# Mutating a helical minibinder against phosphoribosyl-ATP pyrophosphatase

A leucine surrounded by glutamates and lysines stood out at this helical site on a Burkholderiales phosphoribosyl-ATP pyrophosphatase, offering a hydrophobic foothold on a highly charged surface. The structures here were computed, and every verdict reflects a predicted interface rather than a measured affinity.

Target sequence: MSAHPPLTGPDVLAHLGEVVAQRRDEGEPDKSYVAKLFSKGLDHILKKVGEEATEVVLAAKDGDPQKLVYEVADLWFHSIVALAALKVEPGQVLAELARREGLSGLEEFAARSRPQATPQPATDTAPPPSA

Starting binder, 63 residues: MTQAEIAKELYRIFKFLKRNKDDLSDAELDRWNARLDRIALGADPSHKYLIGLIKYNIKVWRQ

Co-folded model of the target and the binder:
Amino acid sequence: MSAHPPLTGPDVLAHLGEVVAQRRDEGEPDKSYVAKLFSKGLDHILKKVGEEATEVVLAAKDGDPQKLVYEVADLWFHSIVALAALKVEPGQVLAELARREGLSGLEEFAARSRPQATPQPATDTAPPPSA
Amino acid sequence: MTQAEIAKELYRIFKFLKRNKDDLSDAELDRWNARLDRIALGADPSHKYLIGLIKYNIKVWRQ
């Protein structure tokens, strides 16, 4: 049985995010699959994400680990494309996951003493996402 | 079909449908929906749910 390659060296997700953003910005759909996805628009990209999520569920139910790895990689890839369509980098998702890992215990503890939070209107005027 | 065979068949069916969705007519998709309904007759509740996911994707493609 071959060993799984270790995840050593550069962050693969960050690198993929940079490549995907470059293809988005170059706008050359005849030269790359990613550029073609962007040329078809956000709704098309989001449908791809849903399709890949369905394949992940079906692959897991089939019980073949290699199929599952393949389909999860496809879901992650198309998720990175969706992020790039909205100018979000994969590192922002990793930071949110790290926040949840580091804060879940602390937030539970602090919430026992914290007053009810009052929502604040956004004071930053970022453009609305395209949709 | 056994439940294991159903699981394998559902993955194979969806892989095919996704790859060919732009080339399949409405009539062909209707026939695939009917085949999925026939598989569901022998499927346990979890595989019936997965058949529902496949049929939902077909519905989305046709919109």
């Amino acid at each position: 049985m071959s060993a799984h390659p270790p995840l050593t060296g550069p962050d693969v997700l960050a690198h993929l995010g940079e490549v995907v953003a470059q293809r988005r910005d170059e706008g050359e759909p005849d030269k790359s699959y990613v550029a073609k996805l962007f040329s078809k628009g956000l709704d098309h990209i989001l449908k791809k994400v849903g399709e890949e999520a369905t394949e992940v569920v079906l692959a897991a139910k089939d019980g073949d680990p290699q199929k599952l790895v393949y389909e999860v990689a496809d879901l992650w890839f198309h998720s990175i494309v969706a992020l790039a369509a909205l100018k979000v980098e994969p590192g922002q998702v990793l930071a949110e996951l790290a926040r949840r890992e580091g804060l879940s215990g602390l937030e539970e503890f602090a919430a026992r003493s914290r007053p009810q939070a009052t929502p604040q209107p956004a004071t930053d005027t970022a453009p609305p996402p395209s949709a | 079909m056994t439940q294991a065979e159903i699981a394998k068949e559902l993955y194979r069916i969806f892989k095919f449908l996704k790859r060919n969705k732009d080339d399949l007519s409405d009539a062909e998709l209707d026939r695939w929906n009917a085949r999925l309904d026939r598989i569901a007759l022998g499927a346990d509740p979890s595989h019936k749910y997965l058949i529902g996911l496949i049929k939902y994707n077909i519905k989305v493609w046709r919109q």

That leucine, target L58, faced the binder's first and third helices. Each binder mutant was compared with the baseline, meaning the best design up to that point.

## F14->N/K18->N

F14->N/K18->N was predicted to be harmful. In helix 1, F14 had packed against target T54, E55 and L58, while K18 formed salt bridges with target E52 and E55. The mutant could not be placed reliably. Losing the ring, the charge or both could explain that.

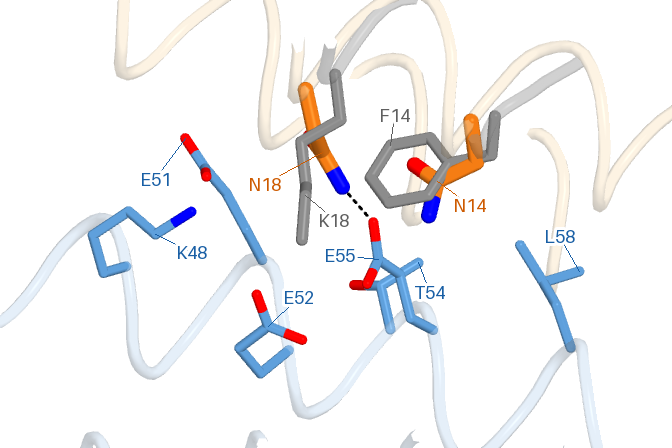
F14->N/K18->N near target E52, T54, E55 and L58, with old side chains in gray, new ones in orange and target residues in blue. Here and below, any dashes link polar atoms that lie close in one sampled model; only those that persist from model to model count as bonds in the text.

## V60->L

V60->L was predicted to be harmless, and the baseline stayed. This helix 3 valine had rested against target K47, which leucine only grazed, suggesting that the contact mattered little.

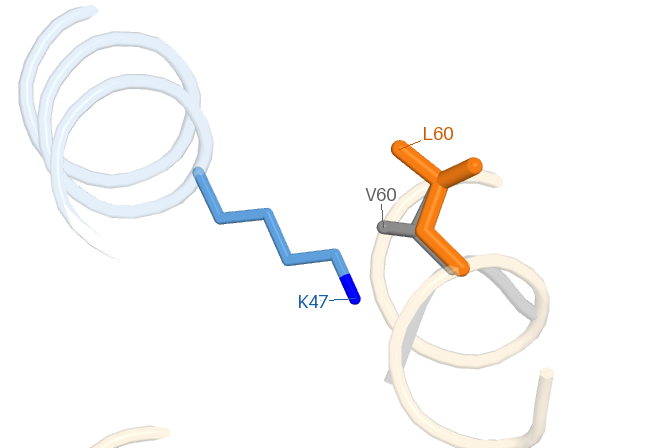
V60->L beside target K47.

## K15->I

The calculation disfavored K15->I. The lysine had paired with both target E55 and E71, and no dependable pose emerged without it. Isoleucine presumably left those carboxylates short of a positive partner.

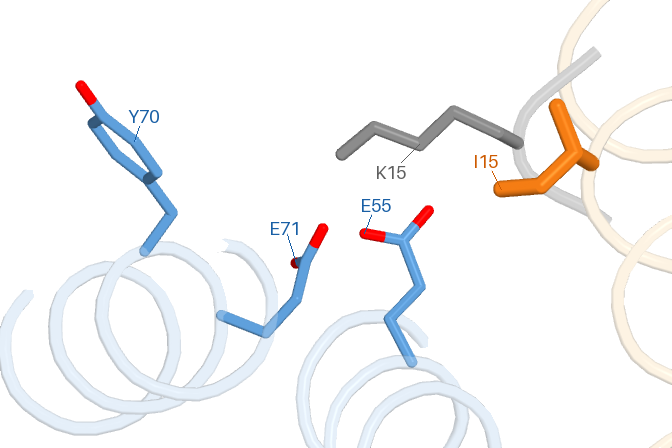
K15->I near target E55, Y70 and E71.

## E9->A/N20->H

E9->A/N20->H was predicted to be helpful and became the baseline. Neither helix 1 position touched the target consistently before or after, so the contacts did not explain the gain or show which mutation supplied it.

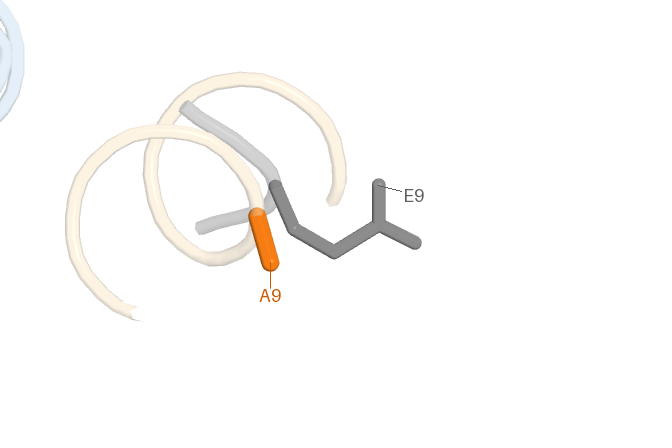
E9->A, with no target residue close enough to draw.

## H47->N

H47->N made essentially no difference to the prediction and was not kept. Histidine in helix 3 had leaned on target K61, whereas asparagine found no steady partner. New contacts from binder K8 to target D62 and binder L53 to target V57 may have compensated.

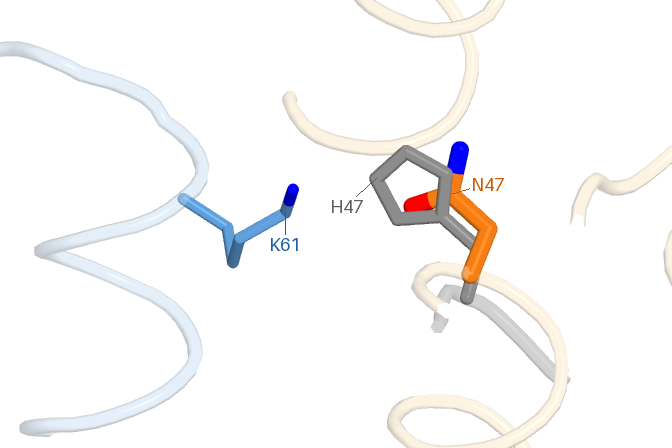
H47->N beside target K61.

## K8->I

K8->I was strongly disfavored by the calculation. This helix 1 lysine had only brushed target D62, yet the mutant had no reliable pose. Charge attraction may have mattered more than that light contact suggested.

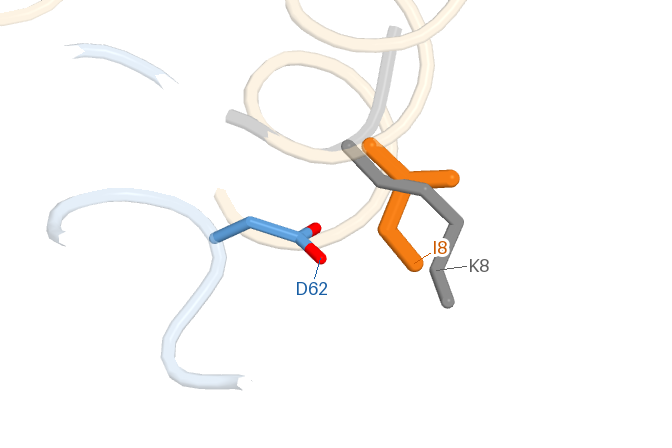
K8->I beside target D62.

## Y11->A/F14->L

Y11->A/F14->L was predicted to be very harmful. Y11 had spanned target L58, A59, K67 and E71, hydrogen bonding to E71, while F14 covered target E51, T54, E55 and L58. Removing both rings probably stripped away much of the central packing, and the binding mode became uncertain.

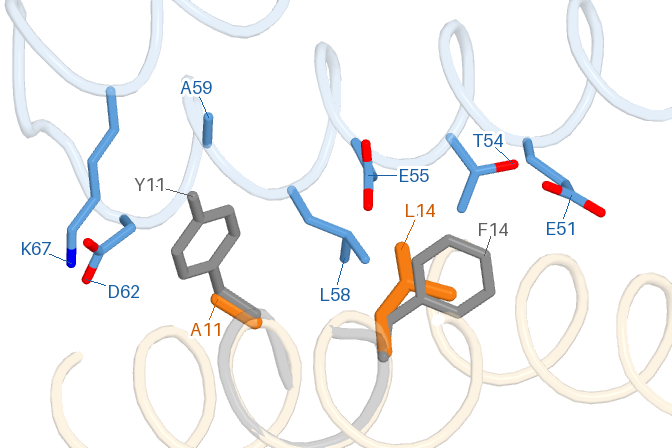
Y11->A/F14->L overlaid on the earlier pose, near target T54, E55, L58, A59 and K67.

## L10->R

The calculation came down heavily against L10->R, giving no trustworthy pose. The helix 1 leucine had made only slight contact with target L58. A long, positive arginine may have disturbed the binder's own packing or been repelled by target K61.

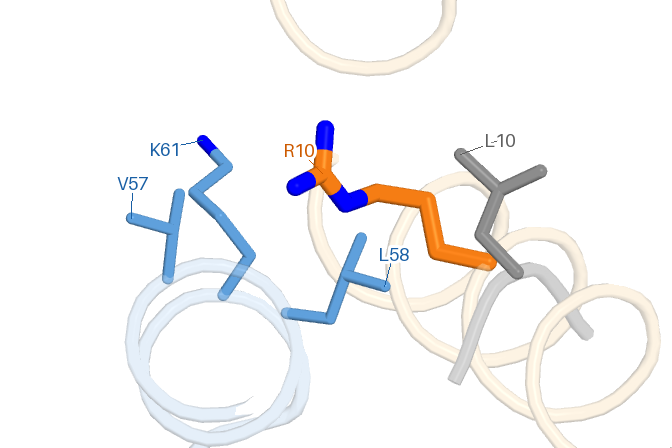
L10->R overlaid on the earlier pose, near target V57, L58 and K61.

## K21->R/N57->D

K21->R/N57->D was also strongly disfavored. K21 had formed a salt bridge with target E51, and N57 in helix 3 a hydrogen bond with target T54. Arginine preserved the charge, while aspartate added a negative one near E51, a plausible source of repulsion. With both changed and no dependable pose, the cause remained open.

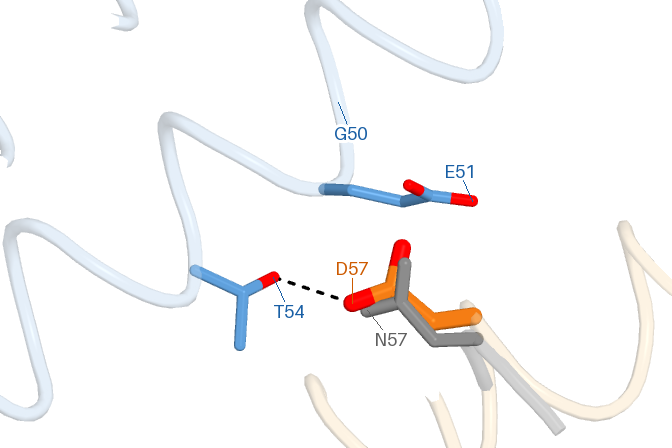
N57->D near target G50, E51 and T54.

## Y11->F

Y11->F was predicted to do substantial harm. Phenylalanine retained the ring that had packed on target L58 and A59 but lacked the hydroxyl that bonded to target E71. The mutant could not be positioned with confidence, suggesting that this partly polar spot needed a hydrogen-bonding group.

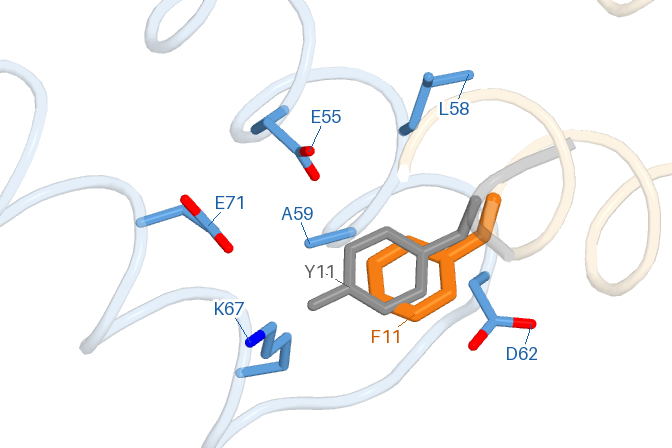
Y11->F near target L58, A59, K67 and E71.

## L50->A

L50->A was strongly favored by the calculation and became the baseline. This helix 3 leucine had touched target V57, L58 and K61, and alanine kept only K61. Meanwhile, binder K8 gained a salt bridge with target D62, and binder L53 packed on target V57.

The smaller side chain may have let the helices settle more comfortably against the target. However, the same two contacts had appeared with H47->N without benefit, so they were unlikely to be the whole explanation.

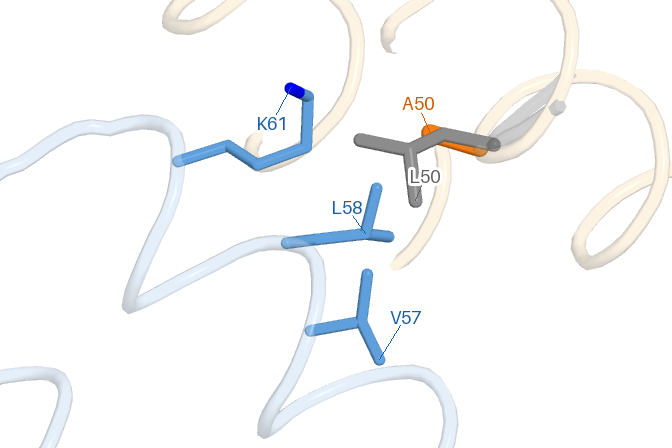
L50->A facing target V57, L58 and K61.

## Y11->N

Y11->N was predicted to be harmful. Asparagine still touched target L58 and hydrogen bonded to its backbone and to target K67. It lost tyrosine's contacts with target A59 and E71, and binder A50 came off target K61. Polarity apparently could not replace the ring's reach and breadth.

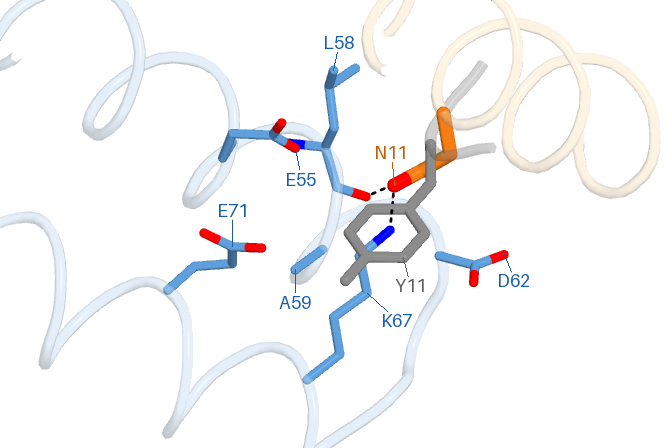
Y11->N near target L58, A59, K67 and E71.

## H47->N

On this baseline, the calculation favored H47->N, and it was carried forward. Asparagine now replaced histidine's packing on target K61 with a hydrogen bond, a natural pairing of amide oxygen and lysine. Binder A7 also reached target K61, while binder K8 packed on target D62 and bonded to its backbone. The difference from the earlier attempt suggested that L50->A had made this arrangement accessible.

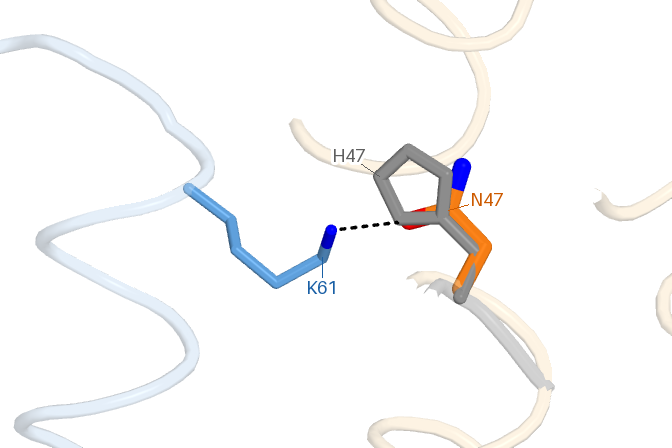
H47->N beside target K61, with the old binder overlaid on the new pose.

## Y11->N/F14->Y

Y11->N/F14->Y was predicted to be very harmful. Y14 preserved phenylalanine's packing and added a hydrogen bond to the backbone of target E51, but N11 retained only target L58 from tyrosine's broad footprint.

Elsewhere, binder K8 lost its packing and backbone bond with target D62, binder K18 stopped packing on target E55, and binder K15 approached the like-charged target K67. The disruption seemed to spread along helix 1, although the share due to F14->Y could not be isolated.

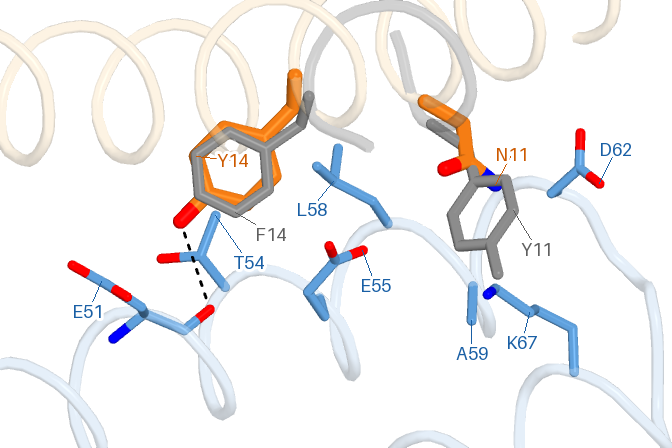
Y11->N/F14->Y near target E51, T54, L58 and K67.

## F14->L

F14->L alone was disfavored by the calculation. Leucine touched the same target residues, T54, E55 and L58, so no lost partner accounted for the result. The broad, flat ring probably covered them better.

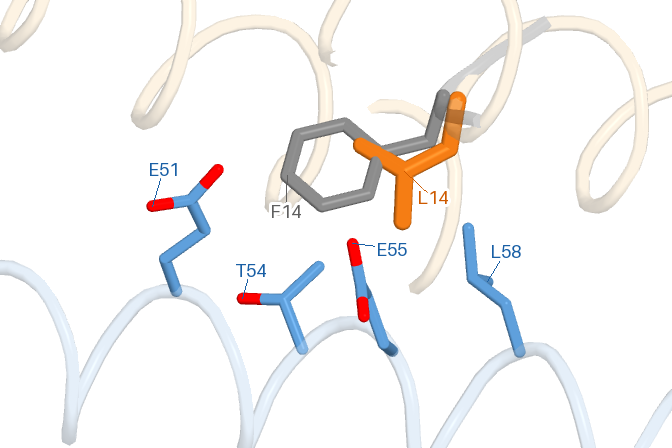
F14->L against target T54, E55 and L58.

## F14->K

F14->K was predicted to be highly damaging and yielded no reliable pose. Despite the nearby glutamates, lysine seemed a poor substitute for a ring lying over target T54 and L58, perhaps because burying its charge was costly.

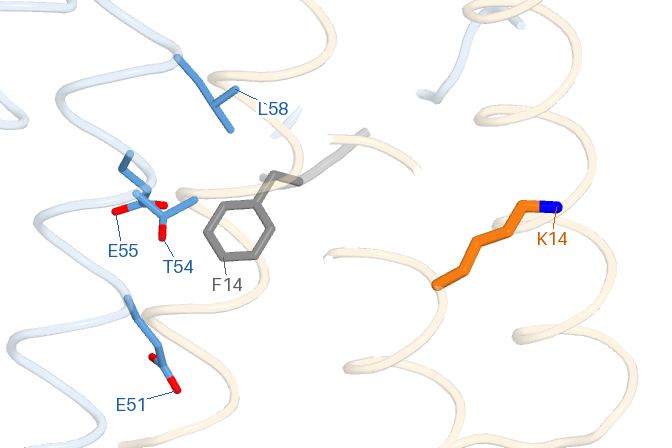
F14->K overlaid on the earlier pose, near target E51, T54, E55 and L58.

## I54->T

The calculation strongly disfavored I54->T. Isoleucine had packed on target L58 from helix 3, and the smaller, polar threonine scarcely reached it. That probably left one side of the hydrophobic patch poorly covered.

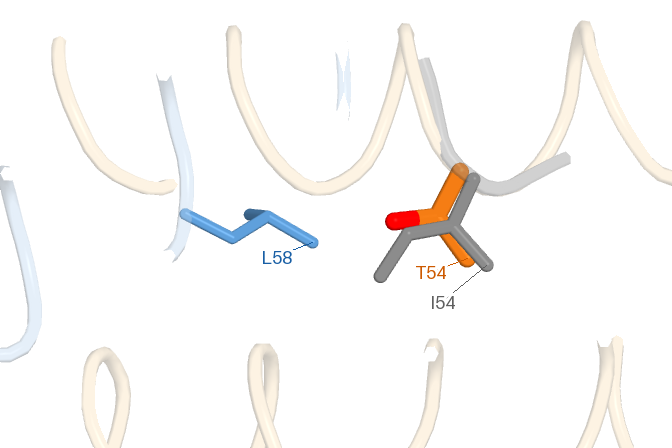
I54->T beside target L58.

## F14->L/F16->Y

F14->L/F16->Y was predicted to be harmful. L14 again kept the contacts with target T54, E55 and L58, and position 16 had no steady target partner with either ring. The outcome resembled F14->L alone, pointing to that mutation as the likely cause.

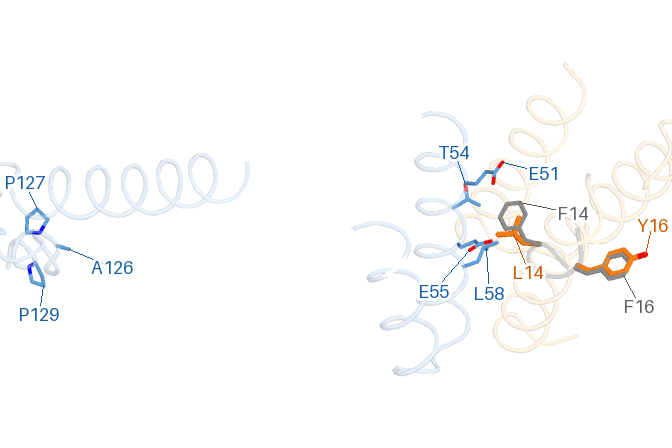
F14->L/F16->Y with target T54, E55, L58, A126, P127 and P129.

## F16->M

F16->M was predicted to be harmless but offered no gain, so the baseline stayed. Neither side chain made lasting target contact, consistent with a helix 1 position outside the interface.

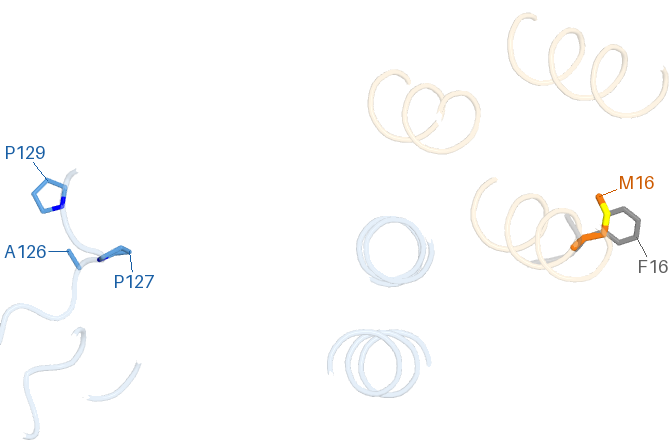
F16->M near target A126, P127 and P129.

## What this target wants from a binder

The best design carried E9->A/N20->H/H47->N/L50->A. Its modelled interface was confident, and the calculation strongly favored it over the start.

Final binder: MTQAEIAKALYRIFKFLKRHKDDLSDAELDRWNARLDRIALGADPSNKYAIGLIKYNIKVWRQ

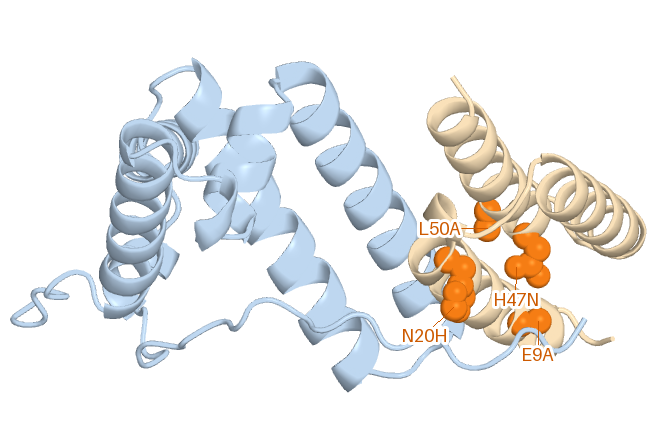
The final complex, with the target in pale blue, the binder in pale orange and the changed side chains as orange spheres.

The predictions favored covering target L58 with binder Y11, F14 and I54. Position 11 appeared to need both a ring and a hydroxyl reaching target E71. Position 14 did best with phenylalanine, and position 54 preferred isoleucine to the smaller, polar threonine.

Around that center, the models favored positive side chains facing the acidic residues: binder K8 at target D62, and binder K15 at target E55 and E71. Binder K18 and K21 added salt bridges and binder N57 bonded to target T54, though these three were only changed in double mutants. Near target K61, the preference was for a small alanine at binder position 50 and, with that in place, asparagine at 47.

Binder positions 16 and 60 tolerated the conservative swaps tried. The calculations argued against shrinking the central aromatics, putting positive charge at binder positions 10 or 14, and trading the lysines at 8 or 15 for a hydrophobic side chain.